Side-chain swaps in a minibinder against a lipocalin-like protein

The surface covered by this binder is mostly beta strand, and belongs to a lipocalin-like domain-containing protein from Tenacibaculum. It presents tyrosines, isoleucines and a tryptophan among charged side chains of both signs. The binder, a 73-residue minibinder, met it chiefly through its second and third helices. All structures and binding effects here are computed predictions, not experimental findings.

Target sequence: MIGCSSNDDIDNNSVSIIGEWTLKAKFSSDGTDKNIDVCEQRSNITYKSNNTFDSNYFRTINGDCTLEDQDQNIEYKVEGNILEITYSYTRNGQTIIDVKKNKIKFPNNNTLETYEINQNGTTDSFPGDVWTKKE

Starting binder: QRERRRLSPAMQRRLRQVLASPYISEEDRKHIAFLRAMGMMFGSDDYLEKLEKFVTEIEKEIAEKEKKEKRKQ

Each round applied one or two script-chosen swaps to the best design so far.

1. The swaps were arginine 5 to glycine and histidine 31 to tryptophan, and what they did, basically, was reduce predicted binding. The binder's Arg5, in a loop, had formed a salt bridge with target Asp124, while His31 on helix 2 lay against target Tyr87 and Tyr89, hydrogen bonding to the latter. The variant could not be placed reliably, so neither swap could be singled out. The starting design stayed.

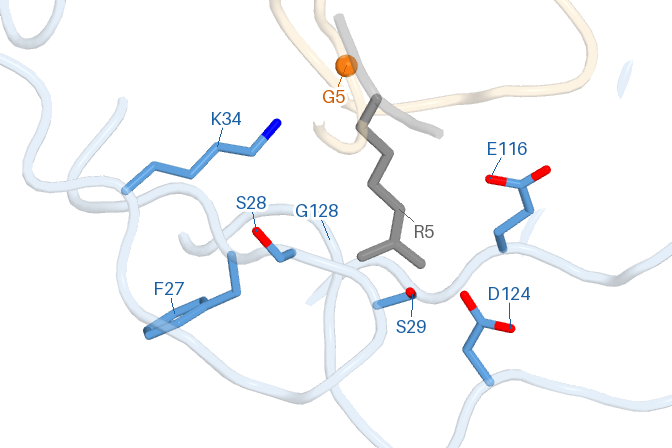
Arginine 5 to glycine, overlaid on the earlier pose near target Phe27, Lys34 and Asp124, with the old side chain gray, the new residue orange and target residues blue. Only one of the repeated predictions is pictured each time, with dashes for its possible hydrogen bonds; the description keeps to bonds found in a majority of the models.

2. Judged against the starting design, phenylalanine 34 to serine with lysine 50 to glutamate diminished modelled binding. On helix 2, Phe34 had rested on target Ile74 and Tyr87, whereas serine reached only Tyr87. On helix 3, the charge reversal removed a salt bridge to target Asp98 and a hydrogen bond to the target's Val99 backbone. The whole pose also shifted, and either swap could have been responsible.

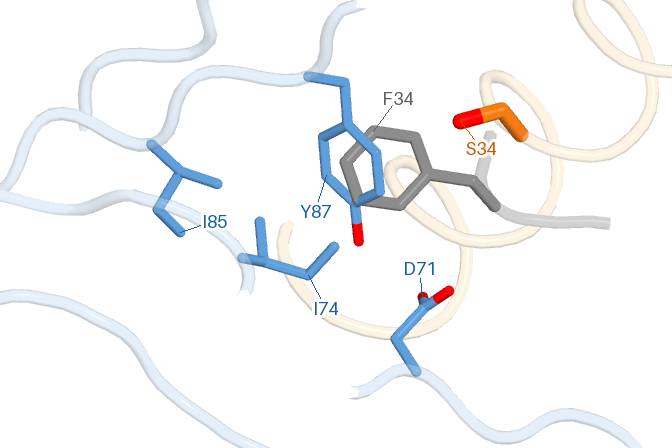
Phenylalanine 34 to serine, beside target Ile74, Ile85 and Tyr87.

3. With aspartate 28 to tyrosine and glutamate 61 to tyrosine, the binder was predicted to grip the target far less tightly. The two acids, on helices 2 and 3 respectively, had both paired with target Arg91. No dependable pose emerged for the variant, but neutral tyrosines cannot form those salt bridges, which plausibly contributed.

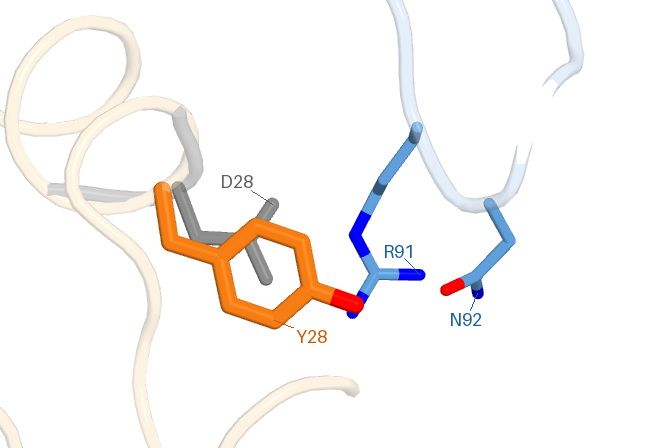
Aspartate 28 to tyrosine, overlaid on the earlier pose near target Arg91 and Asn92.

4. Carrying phenylalanine 34 to isoleucine alone, the design was expected to be a weaker binder than the start. Isoleucine kept the contact with target Tyr87 but lost target Ile74. Being hydrophobic was apparently not enough, perhaps because a short, branched side chain covers this patch less well than a broad ring.

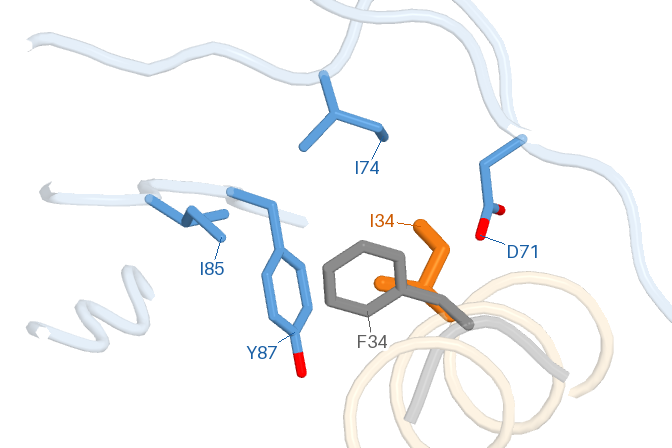
Phenylalanine 34 to isoleucine, with target Ile74, Ile85 and Tyr87.

5. Pairing phenylalanine 34 to isoleucine with aspartate 45 to lysine lowered predicted binding. The second swap, on helix 3, removed a negative charge close to target Glu116, but the lysine only grazed that residue. This time Ile34 reached both Ile74 and Tyr87 of the target, so the trouble with isoleucine may have been its overall fit more than one missing contact.

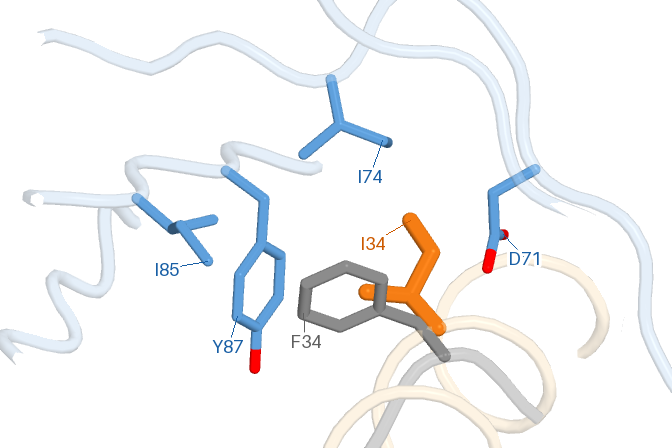
Phenylalanine 34 to isoleucine, among target Asp71, Ile74, Ile85 and Tyr87.

6. Compared with the starting design, serine 44 to glutamate conferred poorer computed binding. Ser44, in the loop between helices 2 and 3, had brushed target Lys100 and Glu116. Another acid near Glu116 might have been repelled, but the variant's placement was too uncertain to tell.

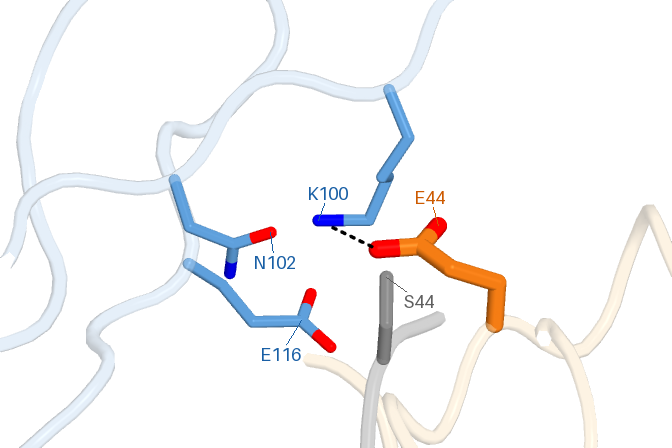
Serine 44 to glutamate, near target Lys100, Asn102 and Glu116.

7. The tyrosine 47 to methionine form of the binder gripped the target more tightly in the prediction. Both side chains lay against target Lys100 from helix 3, and flexible methionine may have followed the lysine's hydrocarbon stem more comfortably. Elsewhere, binder Glu27 gained contact with target Tyr89 and binder Phe42 with target Lys100, but other contacts disappeared, so the cause was not clear-cut. This became the best design so far, and Met47 was carried forward.

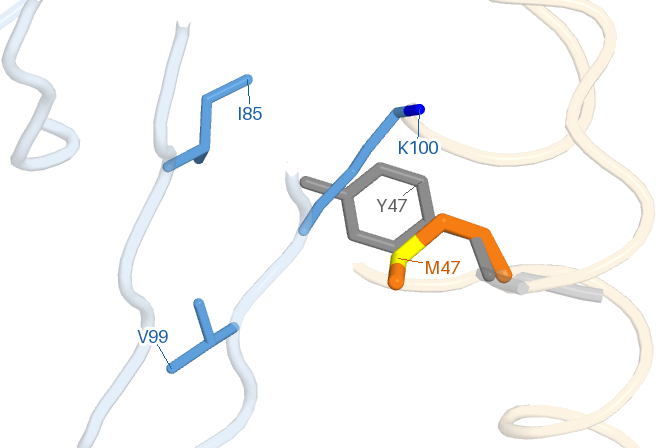
Tyrosine 47 to methionine, beside target Ile85, Val99 and Lys100.

8. Carrying alanine 37 to methionine, the binder was predicted to be weaker than the Met47 design. Ala37 on helix 2 had sat just within reach of target Asp69 and Asp71. Methionine extended to target Phe53, while binder Phe42 lost touch with target Lys100. The extra bulk may have disturbed nearby packing, and alanine was retained.

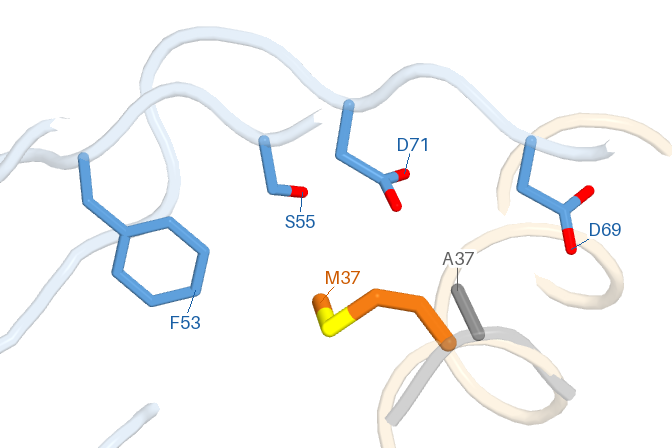
Alanine 37 to methionine, near target Phe53, Asp69 and Asp71.

9. What glutamine 1 to histidine and phenylalanine 34 to valine did was cut predicted binding sharply. Binder position 1 made no lasting contact in either form. Phe34 had spanned target Ile74, Ile85 and Tyr87, of which valine kept only Tyr87, and binder His31 lost a hydrogen bond to target Asp98. The result fitted the preference for phenylalanine in round 4, although valine was not tested alone.

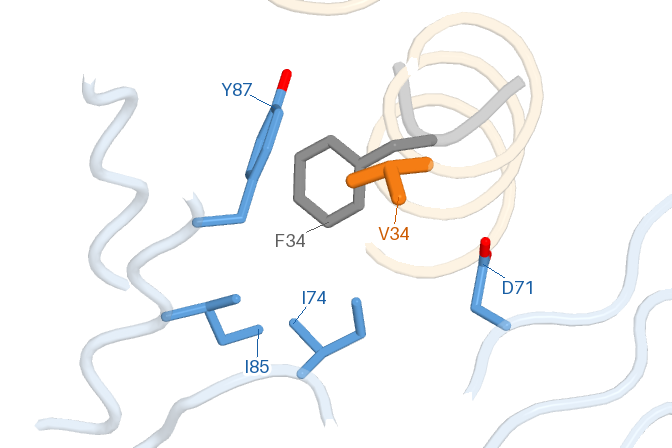
Phenylalanine 34 to valine, with target Ile74, Ile85 and Tyr87.

10. Against the best design so far, isoleucine 58 to glutamate with glutamate 61 to tryptophan diminished modelled binding. Both sit on helix 3, and in effect they traded roles: Glu58 took over the salt bridge to target Arg91, while Trp61 merely skimmed it, as Ile58 had. Binder Asp28 also lost its hydrogen bond to target Tyr89. Preserving a salt bridge was apparently insufficient in this combination.

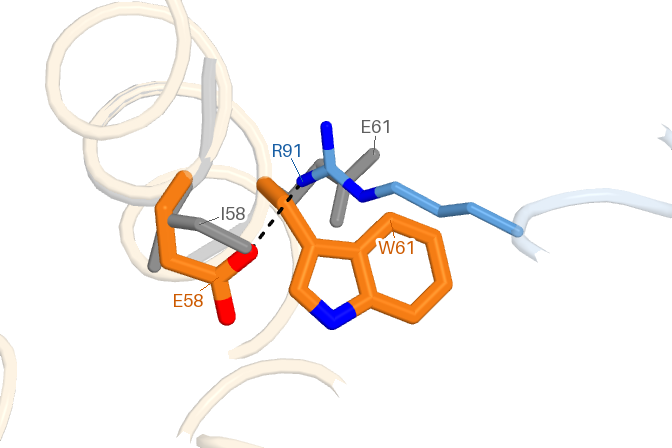
Isoleucine 58 to glutamate and glutamate 61 to tryptophan around target Arg91, with the old binder overlaid on the new pose.

11. The histidine 31 to methionine form was computed to hold the target less tightly. Methionine still leaned on target Tyr87 and Tyr89, but the hydrogen bonds to target Tyr89 and Asp98 were gone, and binder Glu27 and Asp28 lost contacts too. Histidine probably suited the site because its ring can both pack and hydrogen bond.

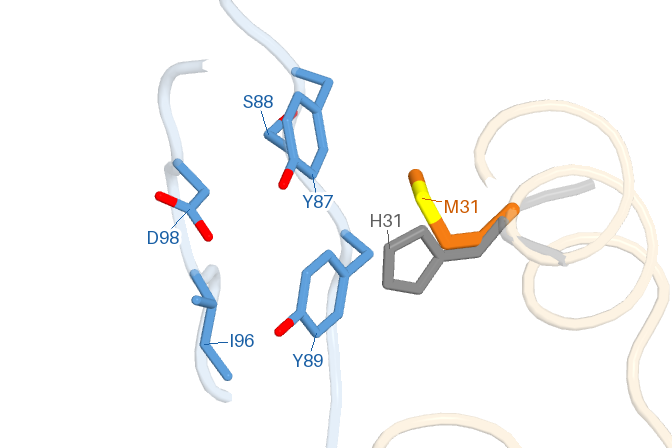
Histidine 31 to methionine, beside target Tyr87, Tyr89 and Asp98.

12. Carrying methionine 40 to glycine and phenylalanine 54 to leucine, the binder was predicted to bind about as well as the best design so far. On helix 2, glycine gave up packing against target Tyr57 but kept the backbone hydrogen bond to target Lys26, which needs no side chain. On helix 3, leucine lay against target Arg91 as phenylalanine had. Neither original side chain seemed essential, though new contacts, including a salt bridge from binder Arg4 to target Asp124, may have compensated. The swaps were not kept.

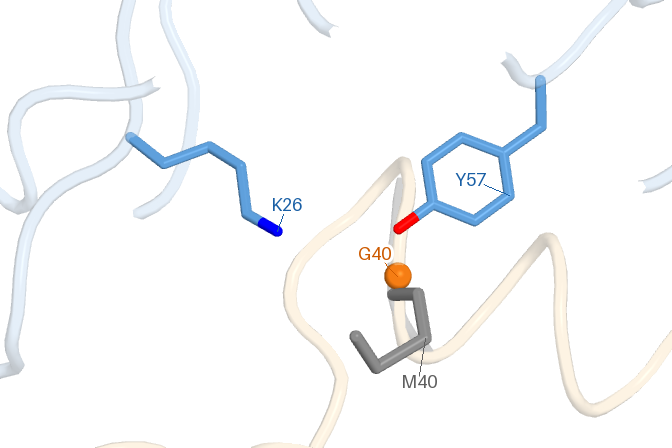
Methionine 40 to glycine, near target Lys26 and Tyr57.

13. The effect of arginine 36 to asparagine was to reduce predicted binding. From helix 2, Arg36 had formed salt bridges with target Glu68 and Asp69. The shorter, neutral asparagine packed against and hydrogen bonded to Asp69 alone, suggesting that this acidic patch preferred a long, positive partner.

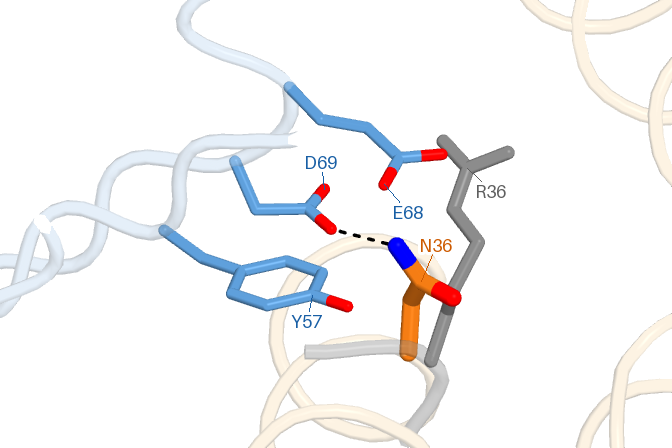
Arginine 36 to asparagine, with target Tyr57, Glu68 and Asp69.

14. Judged against the best design so far, phenylalanine 42 to tryptophan conferred weaker computed binding. Phe42 on helix 2 had nestled among target Ile45, Ile85, Lys100, Thr114 and Trp131. Tryptophan exchanged Thr114 for target Phe53 and kept the rest. The larger ring may have fitted awkwardly, but the contacts did not explain the result.

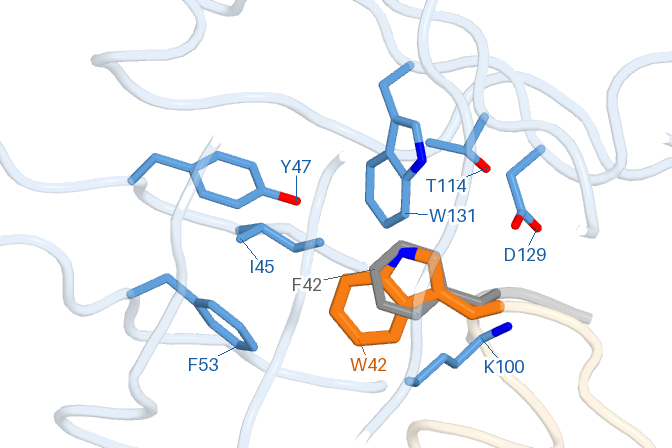
Phenylalanine 42 to tryptophan, among target Ile45, Phe53, Lys100, Thr114 and Trp131.

15. With aspartate 28 to valine and methionine 38 to lysine, the binder's predicted grip was far looser. Asp28 had engaged target Arg91 and Tyr89, while Met38, also on helix 2, touched target Phe53 and Ile85. The variant had no trustworthy pose. Removing a charge from a polar site and adding one to a greasy site could each have been costly.

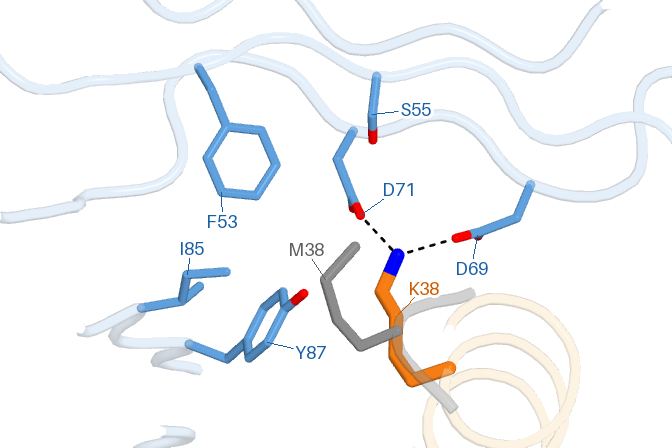
Methionine 38 to lysine, near target Phe53, Ile85 and Tyr87.

16. Carrying isoleucine 58 to tyrosine, the binder was expected to be weaker than the best design so far. Where isoleucine had hardly reached target Arg91, tyrosine packed against it and hydrogen bonded to target Tyr89. However, binder Glu27 and Asp28 lost their interactions with that tyrosine, and binder Phe54 came off the arginine. The new ring seemed to compete for partners already in use.

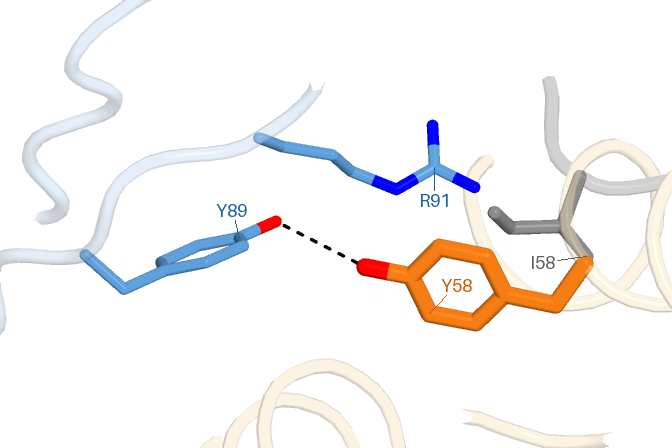
Isoleucine 58 to tyrosine, beside target Tyr89 and Arg91.

17. What histidine 31 to valine did was lower modelled binding. Valine still touched target Tyr89, but lost the packing against target Tyr87 and the hydrogen bonds to target Tyr89 and Asp98. As with methionine, a nonpolar side chain appeared unable to do the histidine's whole job.

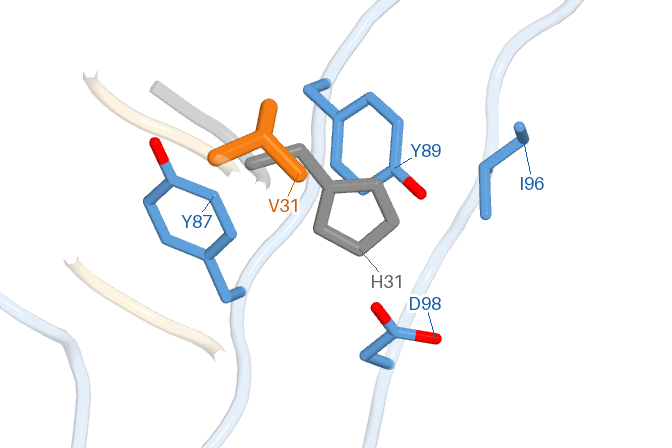
Histidine 31 to valine, with target Tyr87, Tyr89 and Asp98.

18. Relative to the best design so far, methionine 40 to alanine with methionine 41 to phenylalanine improved predicted binding. Met41 on helix 2 had contacted target Ile45, Tyr57 and Trp131. Phenylalanine left Ile45, kept both aromatic partners and spread onto target Leu23, Lys26, Glu40 and Ser43. It also took over the backbone hydrogen bond to Lys26 from binder position 40, where alanine made no stable contact. The ring plausibly filled this site better, perhaps helped by its smaller neighbour, but neither swap was tested alone. Both were kept.

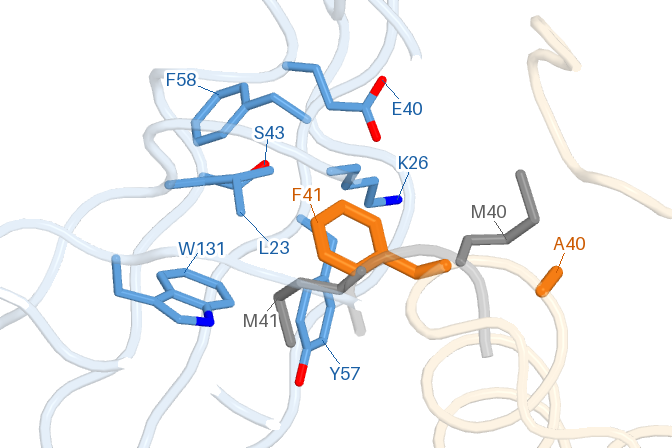
Methionine 40 to alanine and methionine 41 to phenylalanine, among target Leu23, Lys26, Glu40, Ser43, Tyr57 and Trp131.

The best design overall combined tyrosine 47 to methionine, methionine 40 to alanine and methionine 41 to phenylalanine. It was predicted to bind far better than the start, and its interface was modelled with confidence.

Final binder: QRERRRLSPAMQRRLRQVLASPYISEEDRKHIAFLRAMGAFFGSDDMLEKLEKFVTEIEKEIAEKEKKEKRKQ

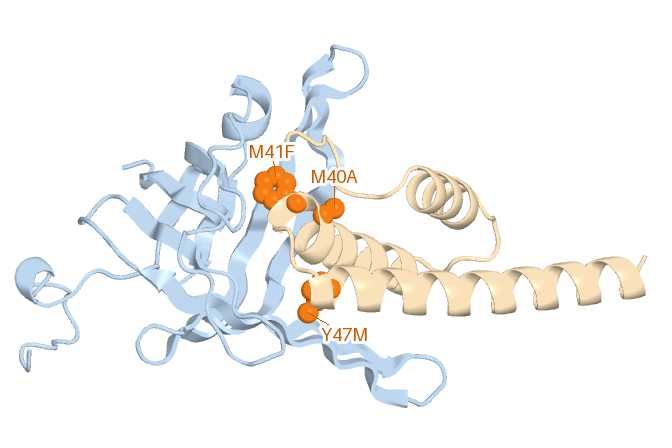
The final complex, with the target pale blue, the binder pale orange and the side chains that differ from the start as orange spheres.

The predictions favored a hydrophobic face on binder helix 2, with Phe34 over target Ile74, Ile85 and Tyr87, and Phe41 and Phe42 against target Tyr57 and Trp131. Alanine suited binder position 37 and, in combination with Phe41, position 40. On helix 3, methionine was preferred to tyrosine at position 47, against target Lys100.

Around that face, they favored keeping well-matched polar partners: binder His31 for target Tyr89 and Asp98, Arg36 for target Asp69, and the acids Asp28 and Glu61 for target Arg91. Those acids, like Lys50 opposite target Asp98, were changed only in paired swaps, so their individual worth is less certain. On these predictions, the changes to avoid are smaller side chains at binder position 34, nonpolar ones at 31, extra bulk at 37, 42 or 58, glutamate at 44, and stripping the charge from the salt bridges that the two helices make with the target.